# Side-chain substitutions in a nanobody modelled against 2-iminobutanoate/2-iminopropanoate deaminase

The site on 2-iminobutanoate/2-iminopropanoate deaminase posed a problem of mixed chemistry. A helix, neighbouring strands and both ends of the chain placed nonpolar side chains, exposed backbone and charged groups close together, and a binder had to cover the nonpolar parts without stranding the polar ones. All structures and binding effects described here were computed, and none was measured.

Target sequence: MEITRLHVGKRLSEVAIHNNTIYLAGQIAEDTTQGIVGQTREVLGHVDRLLMEAGSDKTCILSCQIYIADMKDFDGMNEVWDDWVASGHTPPRATVEAKLANPACLVEIVIIAAER

Starting nanobody: QVQLVESGGGLVQAGGSLRLSCAASGSTISTFTAGWYRQAPGKERELVAAIFRDGSTGYADSVKGRFTISRDNAKNTVYLQMNSLKPEDTAVYYCNFLARVEGEGGTSRKLYWGKGTPVTVSS

Predicted structure:
């Protein structure tokens, strides 16, 4: 099966699809003046949009890696996540602290999903 | 080679309805996911509704309960029924198909975009 790419840029593609599996580039907020709650809402909104464009949704997430800039924000991130996540379809998830490429970004989320 | 032809846009008063169609013509398409997107002047294009290969659907929060996506697989056509239209629904509406295409090397996926159909909702 061929690799399909969506939103192909010079440095990266936002989406790659292969063997009924969808890989998203790491998602970050565009409005980085927001606190952790606002940035997390924006990031999860990007995940929703990209998954739907790729023929899937959040019920099909196979893996979720979360990077946060500071563990003090763990509870704020989870407040948004717990409201967003699909009941009965919670994905495997890991959350770790990491220095993000843009220091104004508080959270980055990397998603792998199955095609619907 | 697949071409998408959108139709059904136009001017409508707030509270009114429109039905958009997006028909795919061309060679062999076996299954597809289709979506409707919209772009208002000065704004980024946003997903409005999607219908997946298995027939399930998804909607943006701003249109839930007002818009319905549907599909006629025999005609390779997808529809967007837009009810209770509001001035903020004014945009150019685009369809796309993410279609599976069978060939000698197996199944491939091709993404096709329509040219867009303008919708204006007057108050």
């Amino acid at each position: 099966m061929e690799i399909t790419r969506l939103h192909v840029g010079k440095r990266l593609s936002e989406v790659a699809i292969h063997n009924n599996t969808i890989y998203l580039a790491g998602q970050i907020a565009e409005d980085t003046t927001q606190g952790i709650v606002g940035q997390t809402r924006e990031v999860l909104g990007h995940v929703d949009r990209l998954l739907m464009e790729a023929g899937s949704d959040k019920t099909c997430i196979l893996s979720c890696q979360i990077y946060i800039a500071d563990m003090k924000d763990f509870d704020g991130m989870n407040e948004v996540w717990d409201d967003w996540v699909a009941s009965g379809h919670t994905p495997p998830r890991a959350t770790v602290e990491a220095k993000l490429a843009n220091p104004a970004c508080l959270v980055e989320i990397v998603i792998i999903a199955a095609e619907r | 080679q697949v071409q998408l032809v959108e139709s059904g846009g136009g001017l409508v008063q707030a509270g009114g309805s429109l039905r958009l169609s997006c028909a795919a013509s061309g060679s062999t398409i076996s299954t597809f996911t289709a979506g409707w997107y919209r772009q208002a002047p000065g704004k980024e294009r946003e997903l409005v509704a999607a219908i997946f290969r298995d027939g399930s659907t998804g909607y943006a929060d701003s249109v839930k309960g007002r818009f319905t996506i549907s599909r006629d697989n025999a005609k390779n056509t997808v529809y967007l029924q837009m009810n209770s239209l509001k001035p903020e629904d004014t945009a150019v509406y685009y369809c796309n198909f993410l279609a599976r295409v069978e060939g000698e090397g197996g199944t491939s996926r091709k993404l096709y975009w329509g040219k867009g159909t303008p919708v204006t909702v007057s108050s």

Residues are numbered sequentially along each chain, without antibody-specific numbering. Target residues are labelled as such, and all others belong to the binder. Each mutant was made from and compared with the template, the best design up to that point.

In the starting model, CDR2 met the target's M52, G55, S56 and terminal R116. CDR3 reached the target's N-terminal segment, A54 and E115, while framework residues Y37 and L47 lay against the helix.

## 1. R53I and L98I

The R53I/L98I mutant, assessed against the target, showed a loss in predicted affinity. R53 in CDR2 had hydrogen-bonded to the backbone of target R116, which an isoleucine side chain cannot do. L98 in CDR3 had rested on target A54, and isoleucine moves its branch nearer the backbone. The mutant could not be placed reliably, and either substitution may have been responsible.

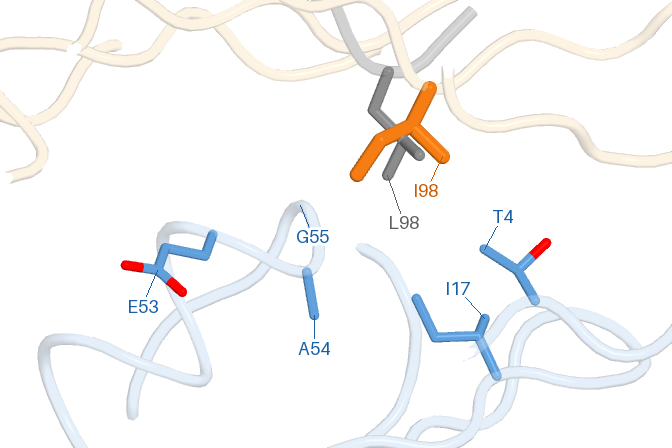
L98I near target E53 and A54, with the old side chain in gray, the new in orange and target residues in blue. In every panel, a dashed line is a polar contact in that particular model; the text follows the consensus of the predictions, so the two can differ.

## 2. G105Y and T107L

With G105Y and T107L in CDR3, predicted affinity fell. G105 had made no lasting contact, and T107 had only grazed target M1. No dependable binding geometry emerged, and such slight contacts did not explain the loss.

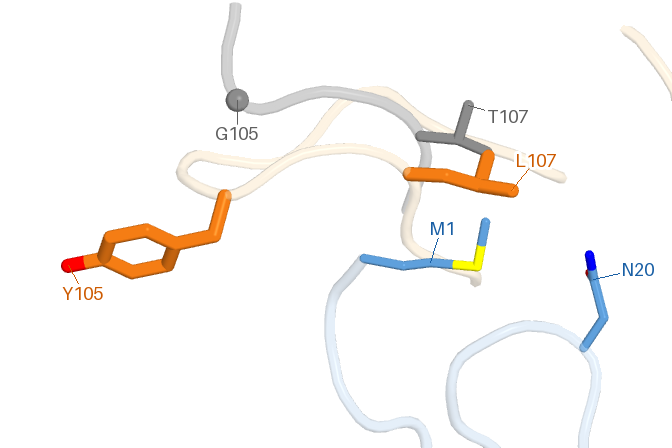
G105Y and T107L laid onto the template's pose, with target M1 and N20.

## 3. R53H and T107M

R53H with T107M left the modelled hold on the target about as it was. H53 kept the backbone hydrogen bond to target R116 and also lay against that residue, suggesting that arginine itself was unnecessary. M107 still only brushed target M1. R109 gained contact with target E115 but lost its contacts with target I17 and N20. The template was retained.

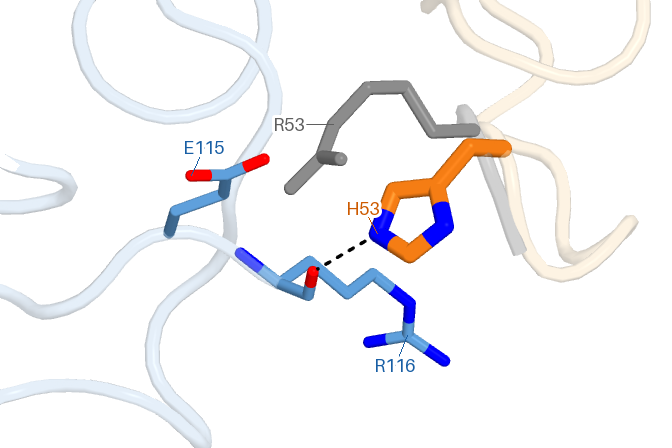
R53H beside target E115 and R116.

## 4. R53Y and D54T

The R53Y/D54T mutant lost predicted affinity. Both CDR2 residues had engaged target R116, R53 through a backbone hydrogen bond and D54 through a salt bridge. Threonine cannot form that ion pair, and tyrosine may have fitted less well than histidine, but the complex was too uncertain to test either idea.

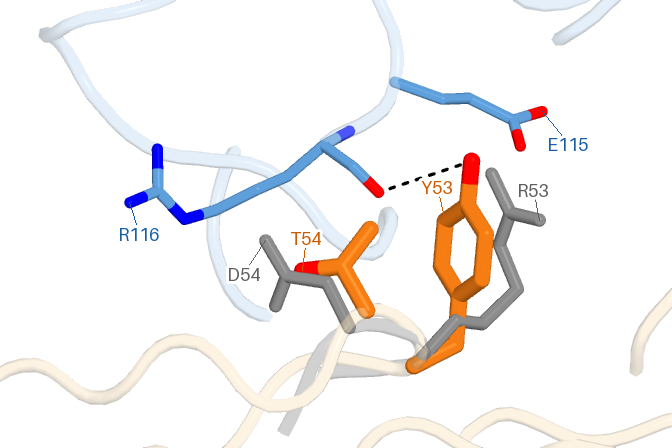
R53Y and D54T near target E115 and R116.

## 5. R53S and L98V

When R53S and L98V were introduced, computed affinity dropped. Both shortened a contacting side chain. Serine might not have reached the backbone of target R116, and valine might have covered target A54 less fully. No reliable model showed which mattered.

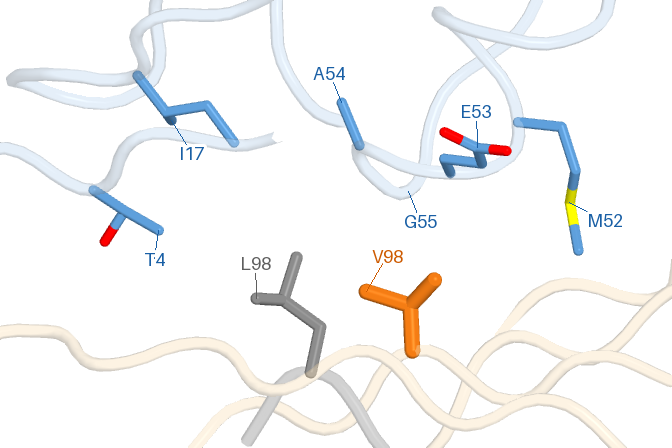
L98V with target A54 and its neighbours M52, E53 and G55.

## 6. G105Y and T107I

G105Y with T107I left the predicted grip essentially unchanged, and the template stayed. Y105 lay against target E2 and made backbone hydrogen bonds with target M1 and E2, which I107 only skimmed. Y37 and W113 gained contacts with target M52 and E53, respectively.

Possibly offsetting these gains, D54 lost its salt bridge and E44 approached the like-charged target E42. This mutant differed from mutant 2 only in having isoleucine for leucine at 107, and the contacts did not explain why that mattered.

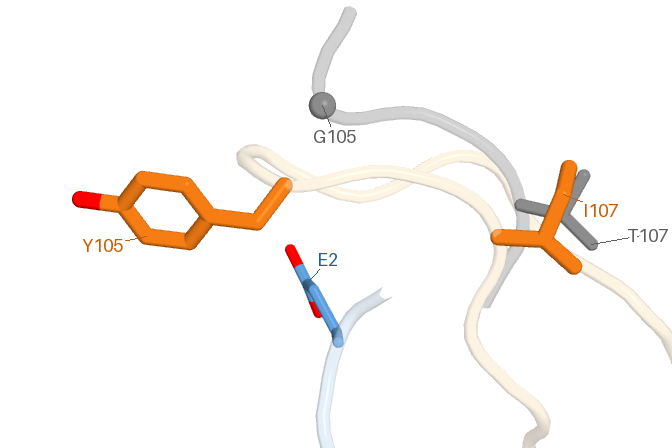
G105Y and T107I near target E2, with the old binder laid onto the new pose.

## 7. L98I and S108L

The L98I/S108L mutant showed a decrease in predicted affinity and could not be positioned with confidence. S108 in CDR3 had lain against target E2, where leucine would add nonpolar bulk. L98I again reshaped the side chain facing target A54, and its recurrence from mutant 1 made it a suspect.

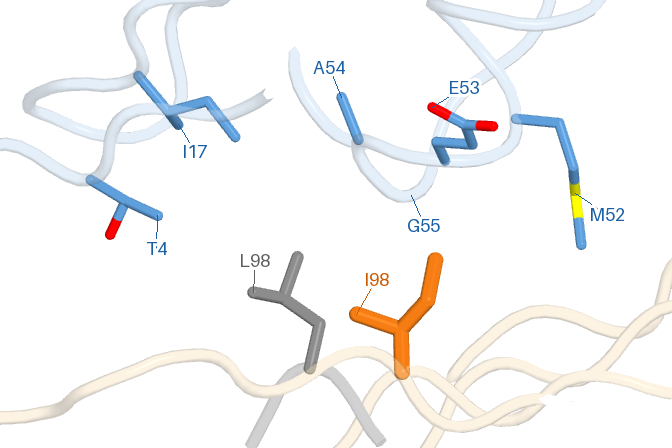
L98I among target T4, I17, E53 and A54.

## 8. G58A and L98R

On modification with G58A and L98R, expected affinity declined. G58 in CDR2 had made only glancing contact with target M52. Arginine at 98 put a long, charged side chain where leucine had met the methyl group of target A54. That mismatch was a plausible cause, although no trustworthy pose was available to confirm it.

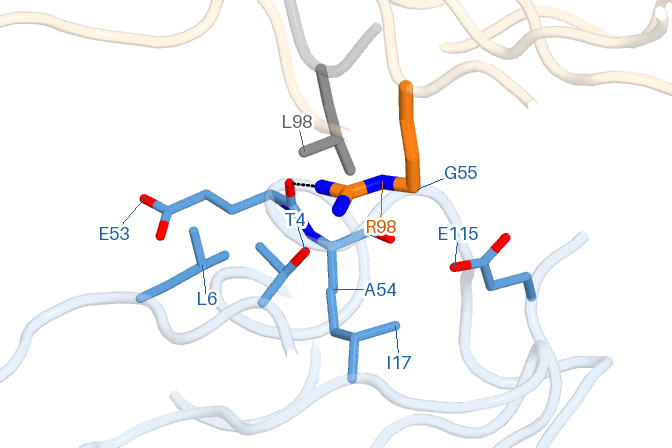
L98R with surrounding target residues, including L6, I17, A54 and E115.

## 9. L98V and S108M

L98V with S108M loosened the modelled hold, and the binder's placement became uncertain. Methionine lengthened the side chain facing target E2, while valine shortened the one facing target A54. The shared outcome with mutant 5 suggested that nonpolar character alone was insufficient at 98.

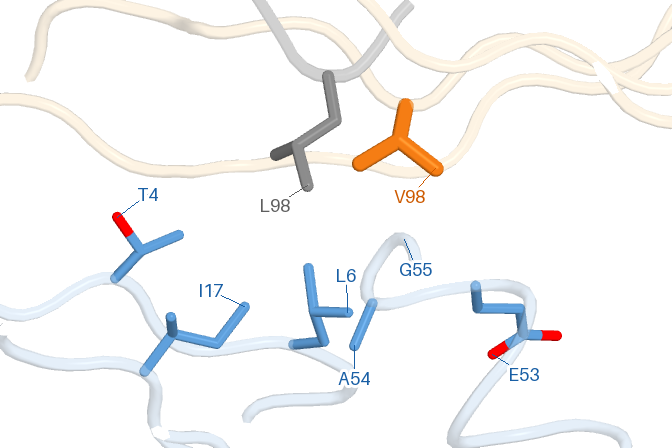
L98V near target T4, L6, I17 and A54.

## 10. D54E and L98V

The D54E/L98V mutant registered a loss in computed affinity, with no well-defined complex. Glutamate preserved the charge that D54 had offered target R116, though on a longer side chain. With so conservative a partner, suspicion rested more on valine's fit against target A54.

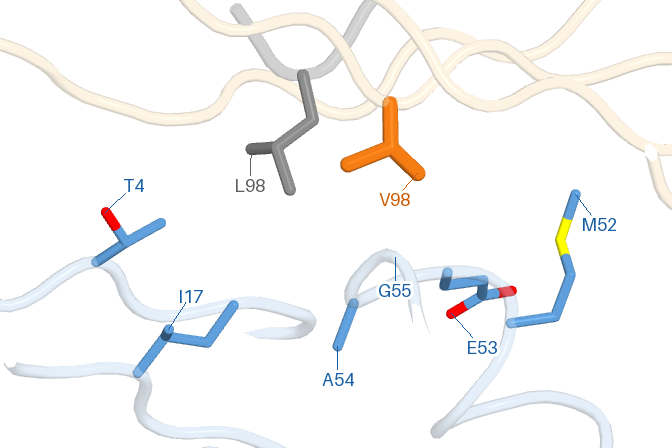
L98V beside target M52, E53, A54 and G55.

## 11. L98I and K110L

With L98I and K110L in place, predicted affinity fell. K110 in CDR3 had formed a salt bridge with target E2, which leucine could not replace, and L98I again altered the side chain over target A54. The pose was unresolved, and the two effects could not be separated.

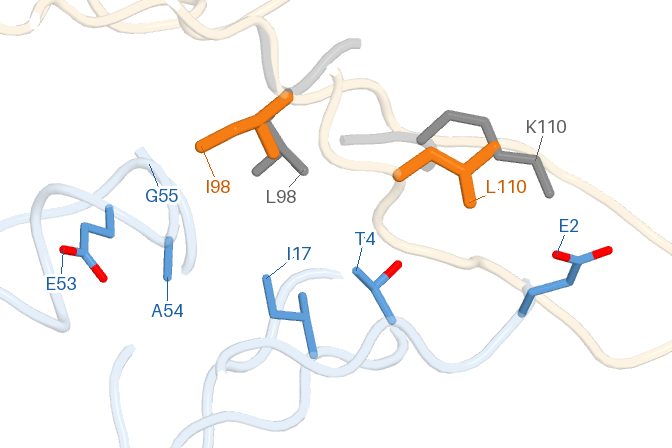
L98I and K110L laid onto the template's pose, with target residues including E2 and A54.

## 12. T33L and L98E

T33L with L98E left the predicted hold looser. T33 in CDR1 had rested against target G55, and leucine offered more bulk but no polar group. Glutamate at 98 would bring a carboxylate to target A54, close to the acidic target E53. Either could have been unfavorable, and no credible complex was obtained.

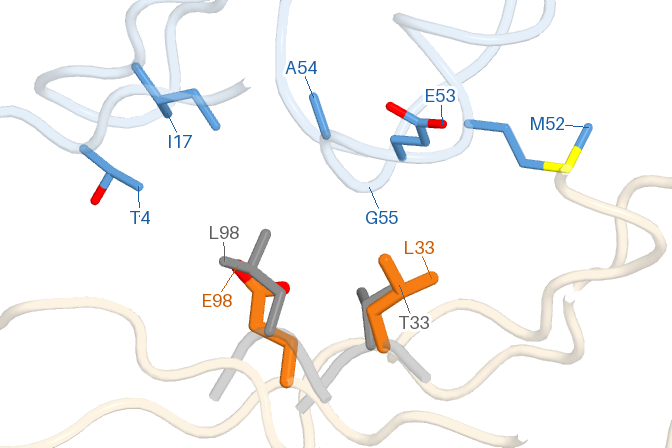
T33L and L98E near target M52, E53, A54 and G55.

## 13. R100P and T107G

The R100P/T107G mutant showed a gain in predicted affinity. R100 in CDR3 had hydrogen-bonded to target N20 and paired with target E115, whereas P100 made no persistent contact. G107 grazed target T4 instead of target M1, and L111 gained contact with target E53. The D54 salt bridge disappeared, as did the contacts of R109 with target I17 and N20.

These contacts did not explain the gain. Proline restricts a backbone and glycine frees it, so the pair may have favored a better loop conformation. Both were carried into the new template.

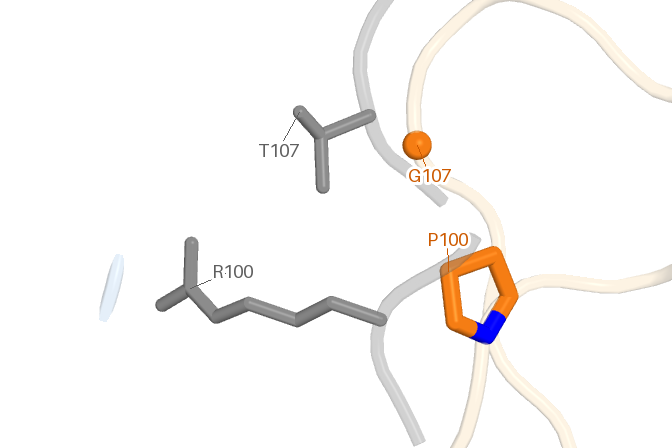
R100P and T107G, with the old binder laid onto the new pose and no target residue close enough to draw.

## 14. A50D and F52M

After A50D and F52M were introduced in CDR2, computed affinity fell sharply, and no convincing pose remained. A50 had contacted target M52, while F52 had spanned target M52, G55, S56 and R116. Placing a charge against methionine and exchanging a broad ring for a flexible chain could each have undermined this patch.

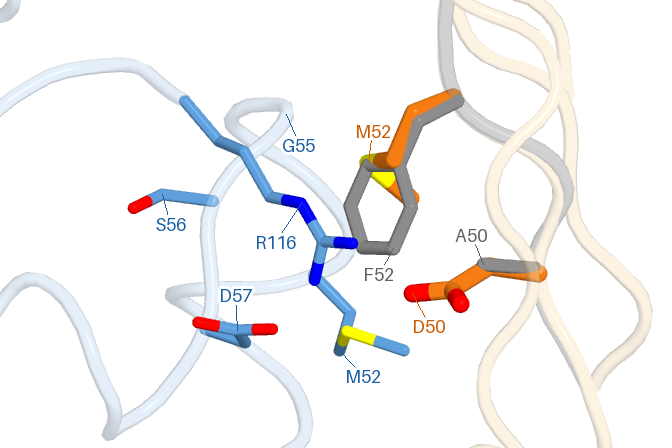
F52M and A50D laid onto the template's pose, with target M52, G55, S56, D57 and R116.

## 15. L98P and G106V

L98P with G106V made the modelled hold much looser. Proline removed the leucine side chain that met target A54, and valine replaced a glycine that had skimmed target M1 and E2. Both restrict the backbone and may have distorted CDR3, but the model was too uncertain to show this.

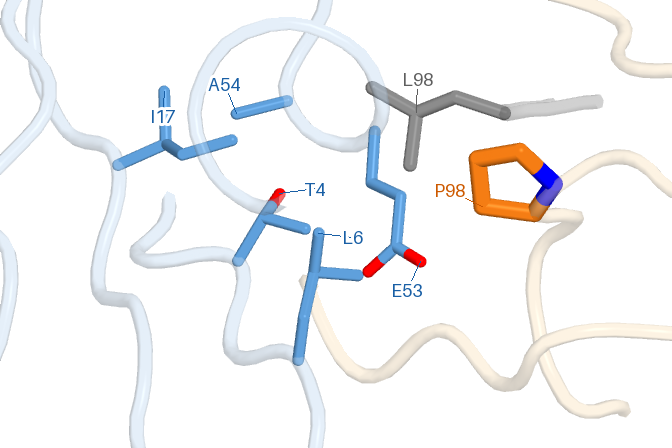
L98P near target T4, L6, I17, E53 and A54.

## 16. A34M and S108V

The A34M/S108V mutant gained predicted affinity. Position 34 in CDR1 had no stable target contact before or after. V108 lay against target E2, as serine had, and F52 lost contact with target G55.

The contacts gave no clear reason for the gain. Valine may have suited an extended backbone, or methionine may have supported CDR1 from within. Both substitutions entered the template.

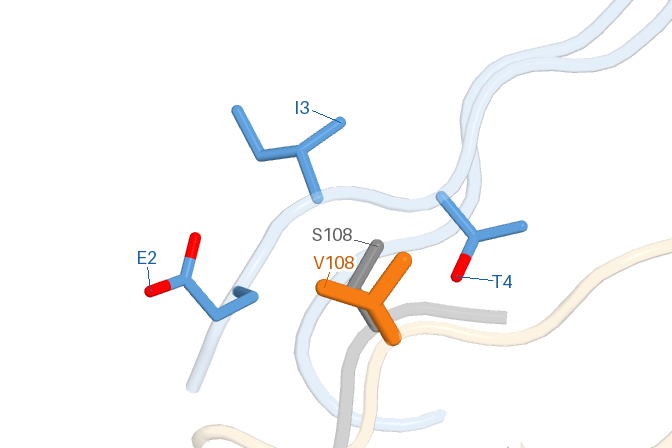
S108V beside target E2, I3 and T4.

## 17. T33K and A50G

With T33K and A50G, predicted affinity rose greatly. T33 had simply rested on target G55. K33 kept that contact, hydrogen-bonded to the backbones of target G55 and R116, and formed a salt bridge with target E115. Lysine's long chain and terminal amine suited this cluster of carbonyl and carboxylate oxygens.

G50 made lighter contact with target M52 than alanine had, and L47 gained contact with target R49, perhaps because the helix had more room. The new contacts pointed to lysine, but neither substitution was tested alone. Both were carried forward.

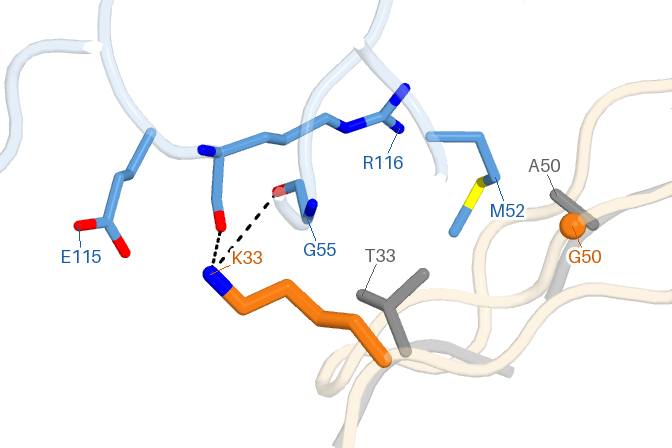
T33K and A50G with target M52, G55, E115 and R116.

## 18. G35F and L98Q

The G35F/L98Q mutant showed a large loss in predicted affinity and had no reliable placement. G35 in CDR1 had lain at the edge of target M52, where a phenyl ring might not have fitted. Glutamine at 98 offered a polar amide to the nonpolar target A54.

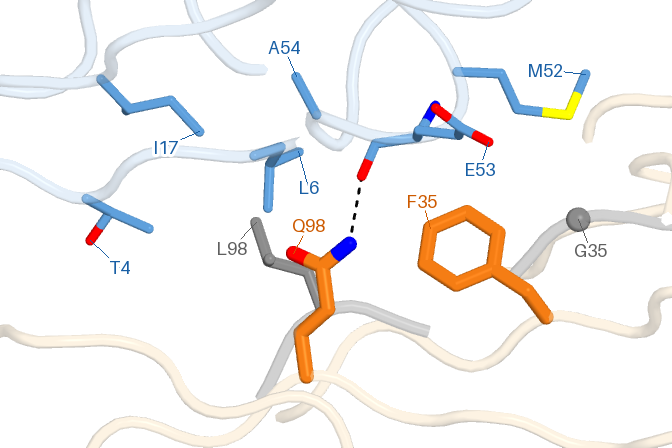
L98Q and G35F near target L6, I17, M52 and A54.

## 19. G50F and R109Y

When G50F and R109Y were introduced, expected affinity dropped steeply, and the binding mode was indeterminate. Phenylalanine may have crowded target M52, which G50 had only brushed. R109 in CDR3 had lain along target T4, hydrogen-bonded to it through the backbone and paired with target E115. Tyrosine could in principle keep the backbone bond, but not the salt bridge.

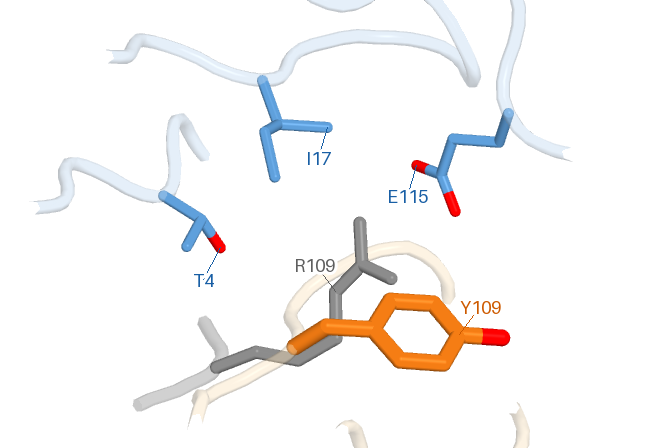
R109Y laid onto the template's pose, with target T4, I17 and E115.

## The resulting design and the preferences of the site

The best design was mutant 17, which carried T33K, A34M, A50G, R100P, T107G and S108V. Its predicted affinity was far above that of the starting nanobody, and its interface was modelled with confidence.

Final nanobody: QVQLVESGGGLVQAGGSLRLSCAASGSTISTFKMGWYRQAPGKERELVAGIFRDGSTGYADSVKGRFTISRDNAKNTVYLQMNSLKPEDTAVYYCNFLAPVEGEGGGVRKLYWGKGTPVTVSS

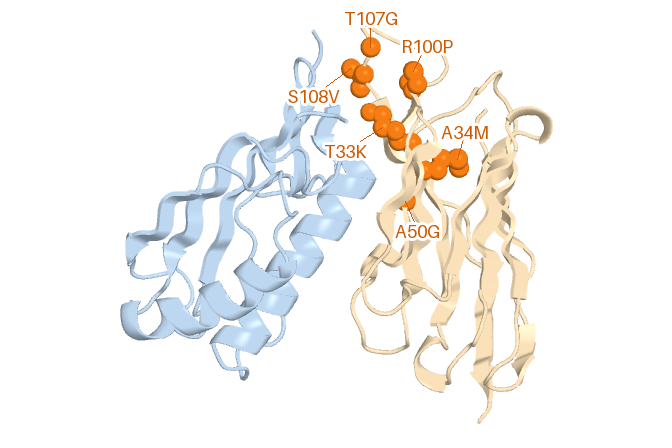
The whole final complex, with the target in pale blue, the binder in pale orange and side chains that differ from the start as orange spheres.

The predictions favored close coverage of the target helix and the loop after it. Y37, L47 and F52 surrounded target M52, and Y37, L111 and W113 met target E53. This face appeared to want nonpolar or aromatic side chains at those positions, with small residues at 35 and 50. Leucine was favored at 98, over target A54: every mutant replacing it was predicted to bind more weakly, although each carried a second substitution.

At the target's C-terminal end, the predictions favored long, positive side chains and hydrogen-bond donors. K33 and R109 paired with target E115, while K33 and the binder's S56 bonded to target R116. The starting salt bridges of D54 and R100 appeared dispensable. Along the target's N-terminal segment, V108, R109 and L111 met target E2, T4 and L6, supported by a CDR3 with proline at 100 and glycine at 107.

Because substitutions came in pairs, the cautions remained inferences. The predictions argued against replacing L98, placing bulk or charge at 50, enlarging G35, and giving up the ring of F52 or the charge of R109. The proximity of E44 to target E30 and E42, and of D61 to target D83, left like-charge pairings whose cost was untested.